# Substitutions in a helical minibinder against a toxin

Target, a toxin: MADYKLSSKAEFDLTVMYEYGISKFGLIQAKKYFFEMHDTFELLSANSDLGRDASEYINELKRLPFKSHTIFYLITSNGILIIRVLSQRMDYAFNLSLD

Starting design, a 77-residue minibinder: MSDEEFEEYVKKVLEAIKDILKDAMKVFEEIEEYESNNDDDSGVSKRLKSKLEFLLMLAMRMARRLFERIKEQEEEE

Predicted starting complex, target first:
């Protein structure tokens, strides 16, 4: 059964996003956003070709827009590995080059 | 950050962690009910366990970040 995993950097991205979301929109809206994001990760793990090519940043990378963010991921033998979740206002090349 | 602003920040993050754990408990109770009704459909149970893992990861990461922010605030004094 396909599943998703988060990289350490993606986990950090989500943590910062949640704190920001609570501060700006309140807990109710932040929770809704995050439950929908989890559902999207699950959908993507079962349908890994839904994303578009993003290999200009990292070899074999794919991306899927989710509301005001972009999910960056790799396809794995057991599903997907989510590499980063970045705001669409961010510089993708810069943020994806940070290790 | 002023002491008052930082205290408000800490309270907001702690409330968020508390709320995440409340949701995690609800998901765990759903897993228990589903499995106790002789339902062997691993698909439903697996999706509920994935949601529980997501919530626990978020709570853990928020707690770790809060601890680090408290340490940083103490060093600024």

The site ran from the toxin's N-terminus across a helical surface, with Tyr18, Phe34, Phe35 and His38 flanked by charged Glu11, Glu19, Lys31 and Glu42. The binder's second helix made most of the contacts, while its first helix added salt bridges to toxin Lys31. All structures and outcomes here were computed, and none was measured in the lab.

## Round 1

With p.Ala16Met + p.Arg61Pro + p.Met62Gln, the design ranked far lower than the start. Binder Met16 made fuller contact with the toxin, but Pro61 gave up a salt bridge to toxin Glu11, and Gln62 left toxin Tyr18 for Thr15. Proline lacks a backbone NH, so it may also have strained the second helix.

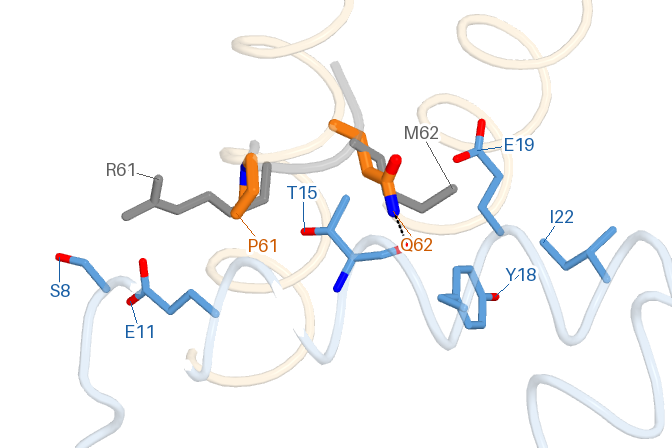
Substitutions p.Met62Gln + p.Arg61Pro near toxin Glu11, Thr15 and Tyr18, with old side chains gray, new ones orange and toxin residues blue. Here and below, any dashes link polar atoms that lie close in one sampled model; some don't hold up in repeat predictions, and the text doesn't count them.

## Round 2

The variant p.Arg47Ala + p.Lys51Ala + p.Leu58Glu was expected to be a much weaker binder than the start. No reliable pose emerged. Binder Leu58 had rested against toxin Tyr18 and Phe34, an unwelcoming setting for a carboxylate, and alanine probably could not replace Lys51's reach to toxin Phe35 and His38.

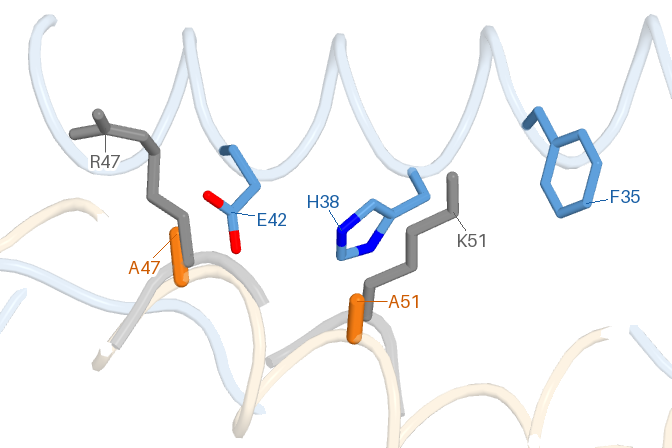
Substitutions p.Arg47Ala + p.Lys51Ala, overlaid on the earlier pose, by toxin Phe35, His38 and Glu42.

## Round 3

Next came p.Phe54Ile + p.Met57Tyr + p.Leu58Tyr, which ranked far below the running best. Its placement was uncertain. The original side chains had covered toxin Glu11, Leu14, Tyr18, Phe34 and His38, and the bulky, rigid tyrosines may not have fitted there.

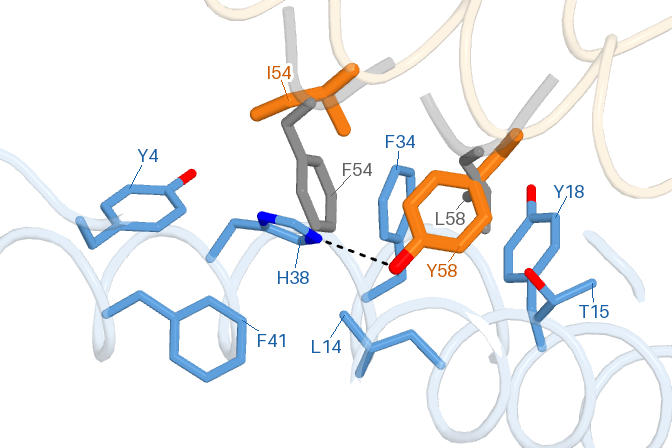
Substitutions p.Leu58Tyr + p.Phe54Ile near toxin Tyr18, Phe34 and His38.

## Round 4

Combining p.Val13Lys + p.Ser50Trp + p.Arg61Asn gave a much lower ranking. Binder Lys13 formed a salt bridge with toxin Glu19, but Asn61 lost the one with Glu11. Trp50 traded a hydrogen bond to toxin Glu42 for packing from there to the N-terminal residues. Its bulk may have nudged the helix, since binder Lys51 and Phe54 lost toxin His38 and Leu14, respectively.

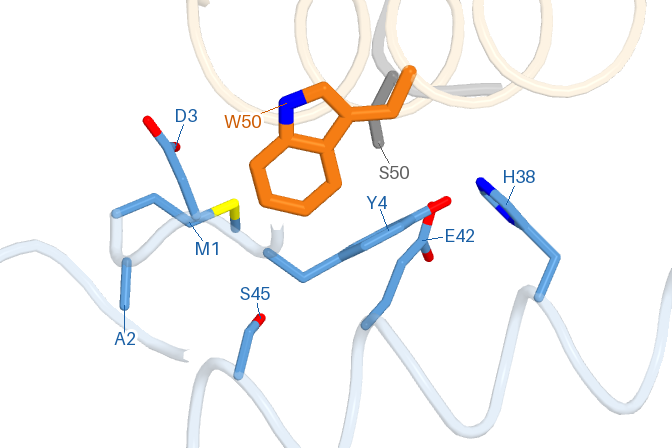
Substitution p.Ser50Trp beside toxin Ala2, Asp3, Tyr4 and Glu42.

## Round 5

For p.Tyr9Phe + p.Arg47Lys + p.Leu58Ala, the prediction was much weaker binding. Without its hydroxyl, binder residue 9 lost the hydrogen bond to toxin Glu19, and Lys47 found no lasting partner. Ala58 still reached toxin Phe34 but not Tyr18, probably leaving the space between them underfilled.

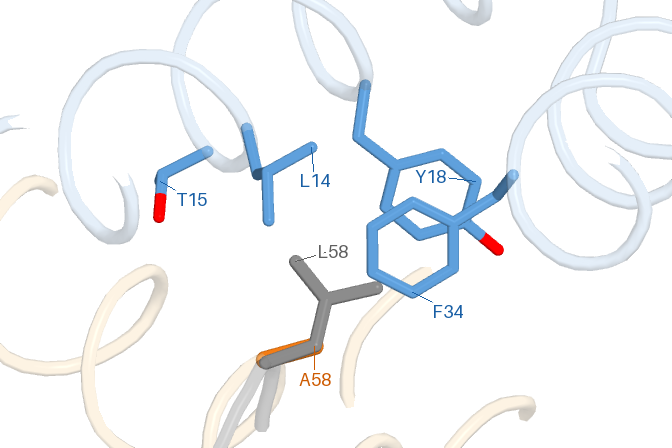
Substitution p.Leu58Ala facing toxin Tyr18 and Phe34.

## Round 6

The set p.Phe54His + p.Leu58Tyr + p.Arg65Tyr fell far below the running best. It could not be placed with confidence. Polar groups entered the binder's hydrophobic center, and tyrosine could not reproduce Arg65's salt bridge to toxin Glu19. Either change could have contributed.

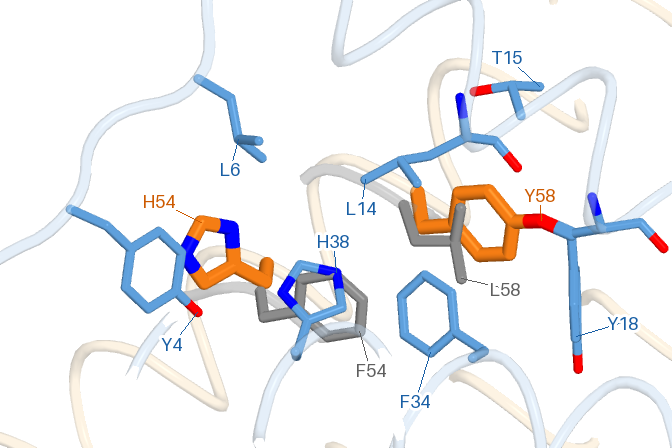
Substitutions p.Leu58Tyr + p.Phe54His near toxin Leu14, Tyr18 and Phe34.

## Round 7

A much weaker binder was expected from p.Asp23Ala + p.Phe54Tyr + p.Leu55Glu. The binding pose was unresolved. Binder Asp23 had paired with toxin Lys31, which alanine cannot do, and Leu55 had covered toxin Phe35, where a charge would probably be costly to bury.

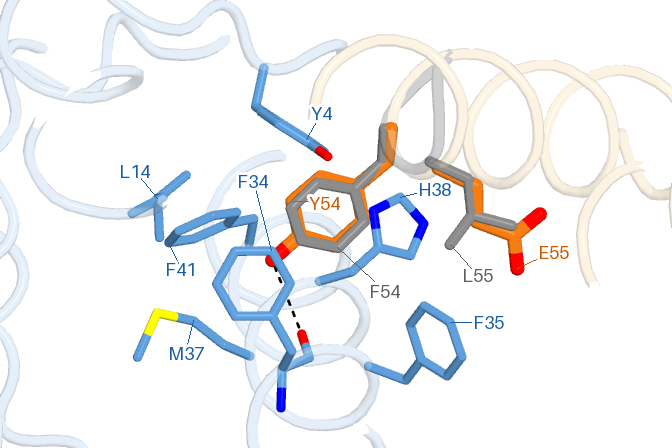
Substitutions p.Phe54Tyr + p.Leu55Glu by toxin Phe34, Phe35 and His38.

## Round 8

The design carrying p.Gly43Arg + p.Ser50Thr + p.Leu58Glu ranked much lower. It had no dependable pose. Binder Gly43 had only grazed toxin Met1, and threonine retained the hydroxyl that Ser50 offered toxin Glu42. That left the acid facing toxin Tyr18 and Phe34 as the likeliest cause.

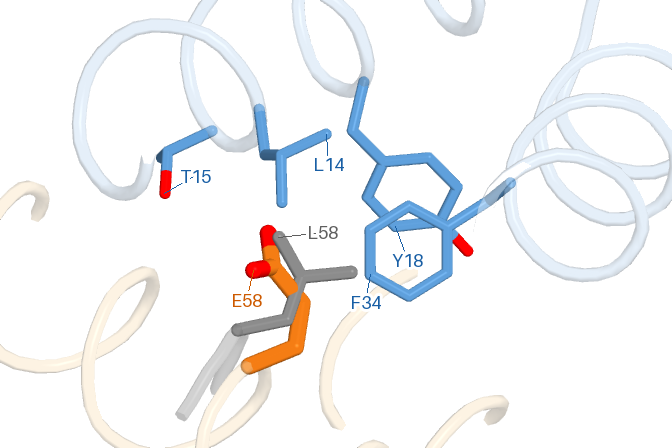
Substitution p.Leu58Glu near toxin Thr15, Tyr18 and Phe34.

## Round 9

With p.Val13His + p.Ser50Tyr + p.Lys51Leu, predicted binding was far weaker. No convincing complex formed. A large ring replaced the small binder serine bonded to toxin Glu42, and leucine shortened the side chain lying along toxin Phe35 and His38. Crowding or lost reach were both plausible.

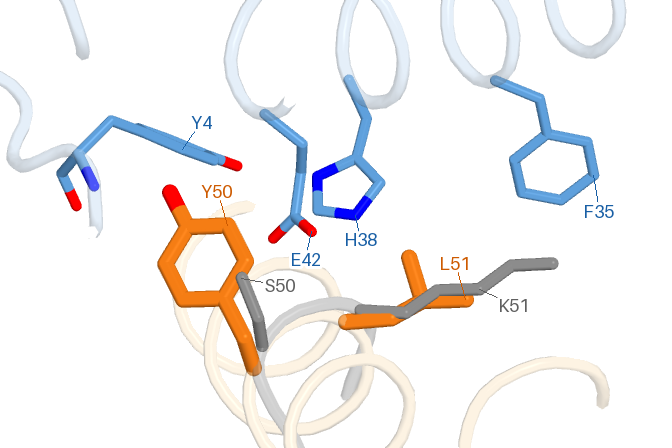
Substitutions p.Ser50Tyr + p.Lys51Leu, overlaid on the earlier pose, near toxin Phe35, His38 and Glu42.

## Round 10

The combination p.Gly43Glu + p.Lys46Phe + p.Arg61Asn ranked higher than the start and became the running best. Binder Glu43 settled against toxin Met1, and Phe46 spread its ring over Met1 and Asp3. Asn61 replaced the salt bridge to toxin Glu11 with a hydrogen bond, while binder Arg47 gained a salt bridge to toxin Glu42.

Better coverage of the N-terminus may have helped, though no substitution was tested alone. Asn61 had also appeared in round 4, with the opposite outcome.

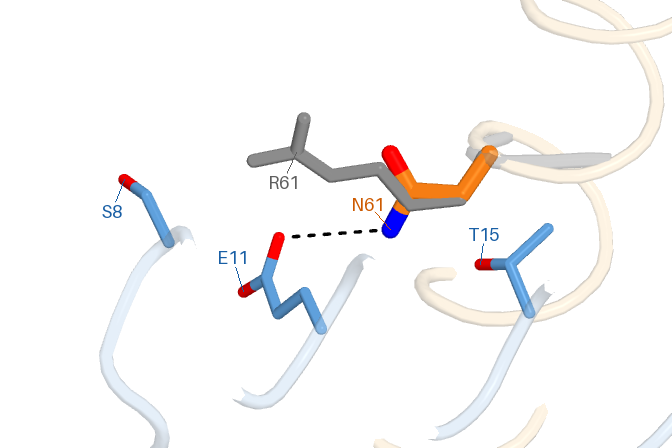
Substitution p.Arg61Asn beside toxin Ser8, Glu11 and Thr15.

## Round 11

On this new background, p.Phe46Gly + p.Glu53Arg + p.Leu55Gly ranked lower. Binder Gly46 only brushed toxin Met1, Gly55 let go of toxin Phe35, and Arg53 hardly reached toxin Asp3. The glycines removed packing surface and probably loosened the helix too.

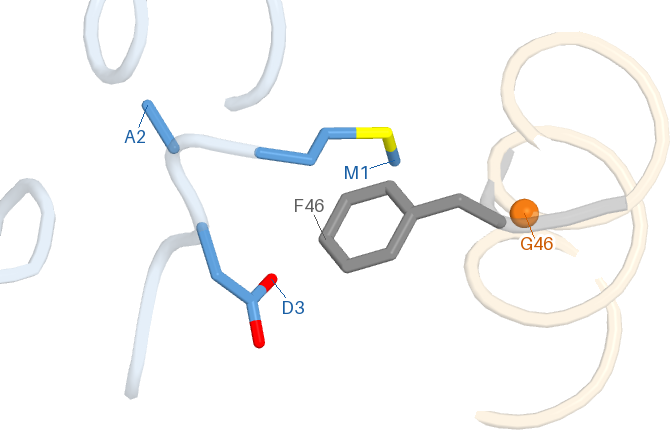
Substitution p.Phe46Gly next to toxin Met1, Ala2 and Asp3.

## Round 12

The variant p.Ala16Pro + p.Glu43Gln + p.Asn61Ser was expected to be a weaker binder than the running best. Binder Gln43 stayed on toxin Met1, but the shorter Ser61 hydrogen-bonded to toxin Thr15 instead of Glu11. Pro16 touched toxin Ile22 yet may have distorted the first helix, where Tyr9 lost its hold on toxin Glu19.

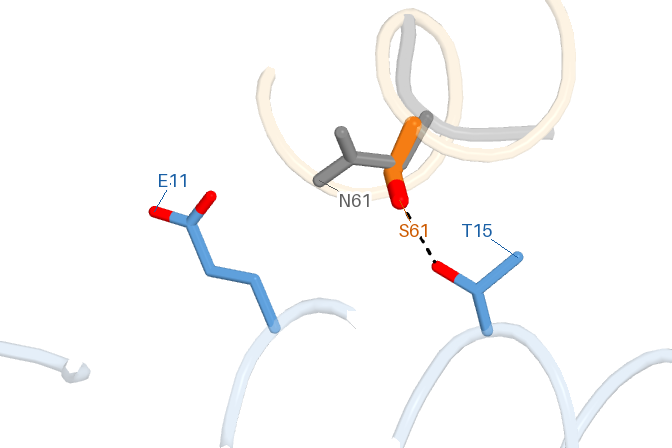
Substitution p.Asn61Ser near toxin Glu11 and Thr15.

## Round 13

Introducing p.Leu55Gln + p.Met57Leu + p.Leu58Arg sent the design far down the ranking. Its position on the toxin was unclear. The binder leucines that had faced toxin Tyr18, Phe34 and Phe35 became polar or charged, suggesting that a positive charge suited this patch no better than a negative one.

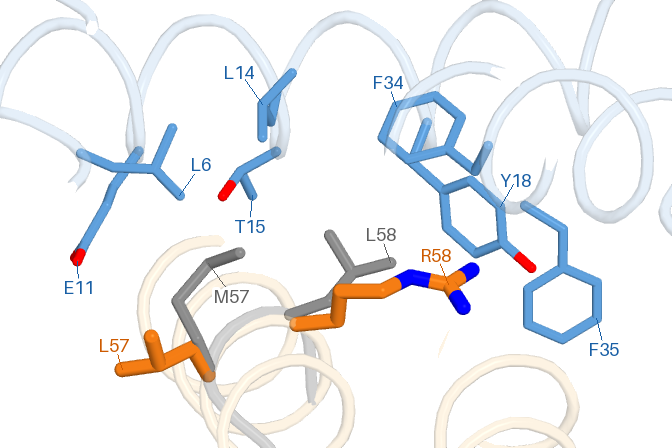
Substitutions p.Met57Leu + p.Leu58Arg, overlaid on the earlier pose, by toxin Leu6, Tyr18 and Phe34.

## Round 14

Much weaker binding was predicted for p.Glu43Leu + p.Asn61Pro + p.Arg65Asn. Binder Leu43 kept contact with toxin Met1, but Pro61 lost the hydrogen bond to toxin Glu11. Asn65 offered toxin Glu19 only a neutral hydrogen bond in place of a salt bridge. The proline may also have bent the helix.

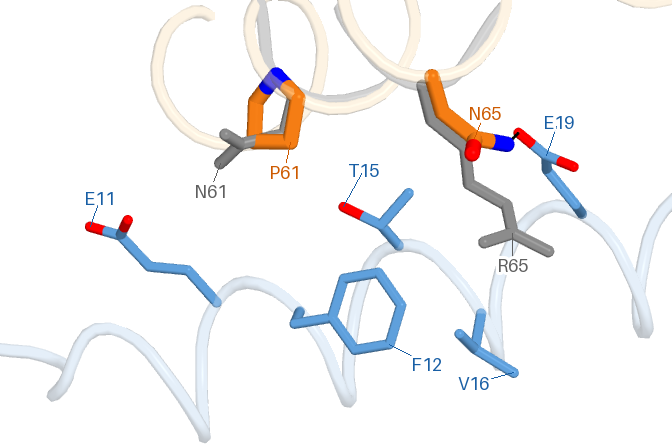
Substitutions p.Arg65Asn + p.Asn61Pro along toxin Glu11, Thr15 and Glu19.

## Round 15

The set p.Phe46Val + p.Phe54Met + p.Leu58Glu ranked far lower than the running best. Binder Val46 lost toxin Asp3, while Met54 added toxin Phe35. Glu58 remained against toxin Tyr18 and Phe34 and hydrogen-bonded to Thr15, but that bond probably did not repay the cost of stripping water from a carboxylate.

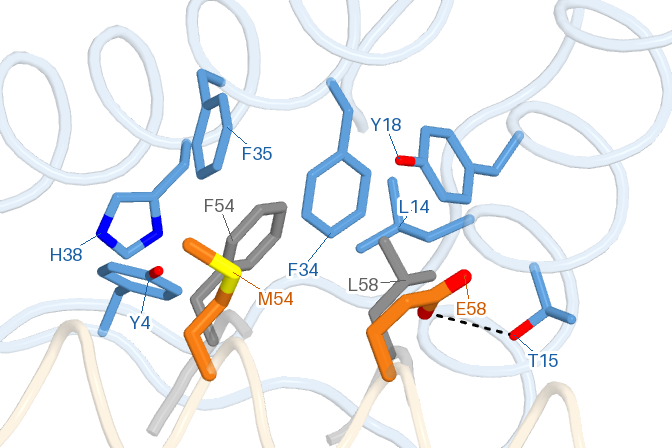
Substitutions p.Phe54Met + p.Leu58Glu near toxin Thr15, Tyr18, Phe34 and Phe35.

## Round 16

With p.Glu53Arg + p.Phe54Val + p.Leu55Ile, the design was expected to be a stronger binder and took over as the running best. Binder Arg53 formed a salt bridge with toxin Asp3, which it had not managed in round 11. Val54 kept toxin Phe34 and His38, and Ile55 kept Phe35.

In the first helix, Ile20 gained toxin Lys31 and Phe35, while Tyr9 left toxin Glu19. The new charge pair and a slight reseating may both have helped, but their effects were not separated.

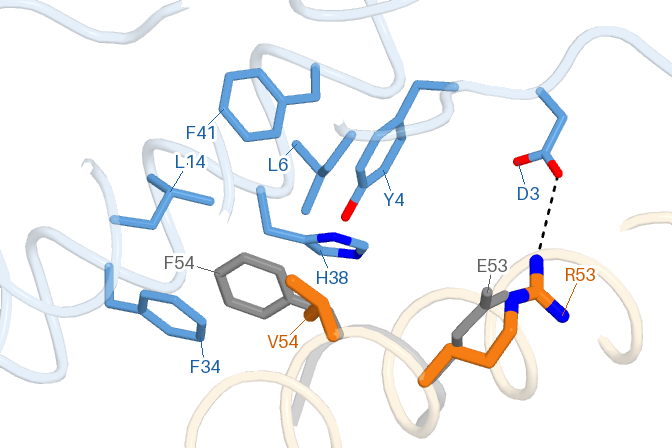
Substitutions p.Phe54Val + p.Glu53Arg by toxin Asp3, Phe34 and His38.

## Round 17

Applied to that design, p.Phe46Trp + p.Leu58Ala + p.Asn61Ser ranked much lower. No pose was trustworthy. Binder Leu58 had spanned toxin Thr15, Tyr18 and Phe34, and Asn61 had bonded to toxin Glu11. Shortening both probably left gaps, while the tryptophan's role was unclear.

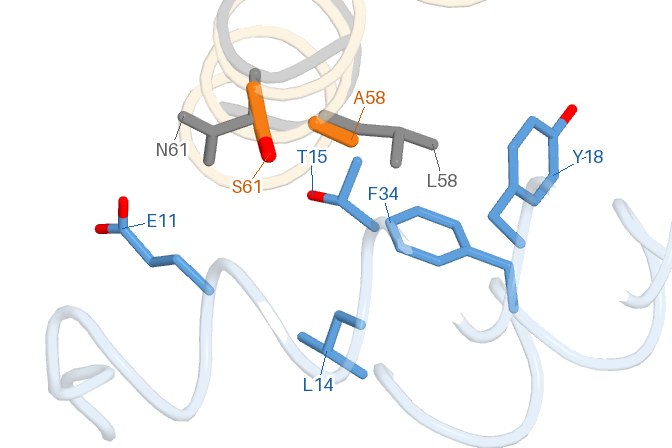
Substitutions p.Leu58Ala + p.Asn61Ser, overlaid on the earlier pose, near toxin Glu11, Tyr18 and Phe34.

## Round 18

The variant p.Ser42Ile + p.Leu58Trp + p.Arg65Val was expected to be a far weaker binder. Ile42, in a binder loop, met toxin Met1, but Val65 lost the salt bridge to toxin Glu19. Trp58 reached toxin Lys31 and Phe35 as binder Ile20 lost both, suggesting that the large ring displaced existing packing.

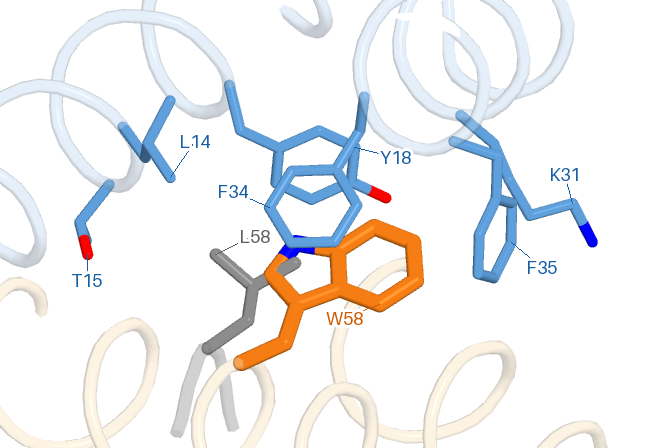
Substitution p.Leu58Trp among toxin Tyr18, Lys31, Phe34 and Phe35.

## Round 19

For p.Glu43Tyr + p.Ile55Glu + p.Leu58Glu, the ranking dropped far below the running best. All the substituted positions kept their toxin neighbors, and Glu58 added a hydrogen bond to toxin Thr15. Chemistry probably mattered more than proximity here, since acids now lay against toxin Tyr18, Phe34 and Phe35.

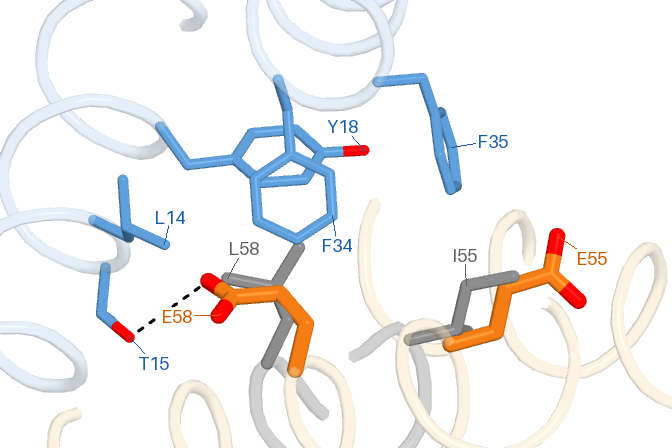
Substitutions p.Leu58Glu + p.Ile55Glu facing toxin Tyr18, Phe34 and Phe35.

## The best design

The round 16 design was the best overall, ranking far higher than the start with a confidently predicted interface. It carried p.Gly43Glu + p.Lys46Phe + p.Glu53Arg + p.Phe54Val + p.Leu55Ile + p.Arg61Asn.

Final sequence: MSDEEFEEYVKKVLEAIKDILKDAMKVFEEIEEYESNNDDDSEVSFRLKSKLRVILMLAMNMARRLFERIKEQEEEE

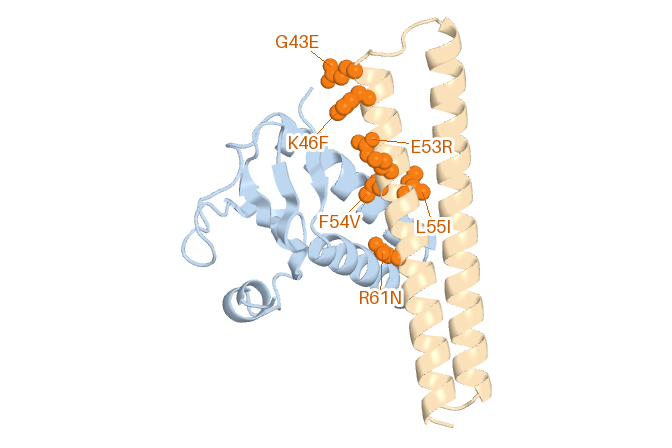
The whole final complex, toxin pale blue and binder pale orange, with side chains that differ from the start as orange spheres.

## What this toxin wants from a binder

The predictions favored a medium-sized aliphatic center: binder Leu58 against toxin Tyr18 and Phe34, Val54 against Phe34 and His38, and Ile55 or leucine against Phe35, supported by binder Ile20. Every variant replacing Leu58, whether with a smaller, aromatic or charged residue, ranked far lower, although each carried other substitutions too.

Around that center, they favored matched polar partners: binder Asp19 and Asp23 for toxin Lys31, Arg65 for Glu19, Arg53 for Asp3, Asn61 for Glu11 and a small Ser50 for Glu42. Binder Lys51 lay along toxin Phe35 and His38, while Glu43 and the ring of Phe46 covered the toxin's N-terminus.

The predictions argued against charges or polar groups at binder positions 55 and 58, large rings at 50 and 58, and new prolines or glycines within the helices. An added contact was little comfort when it came with a buried charge or disturbed the packing next door.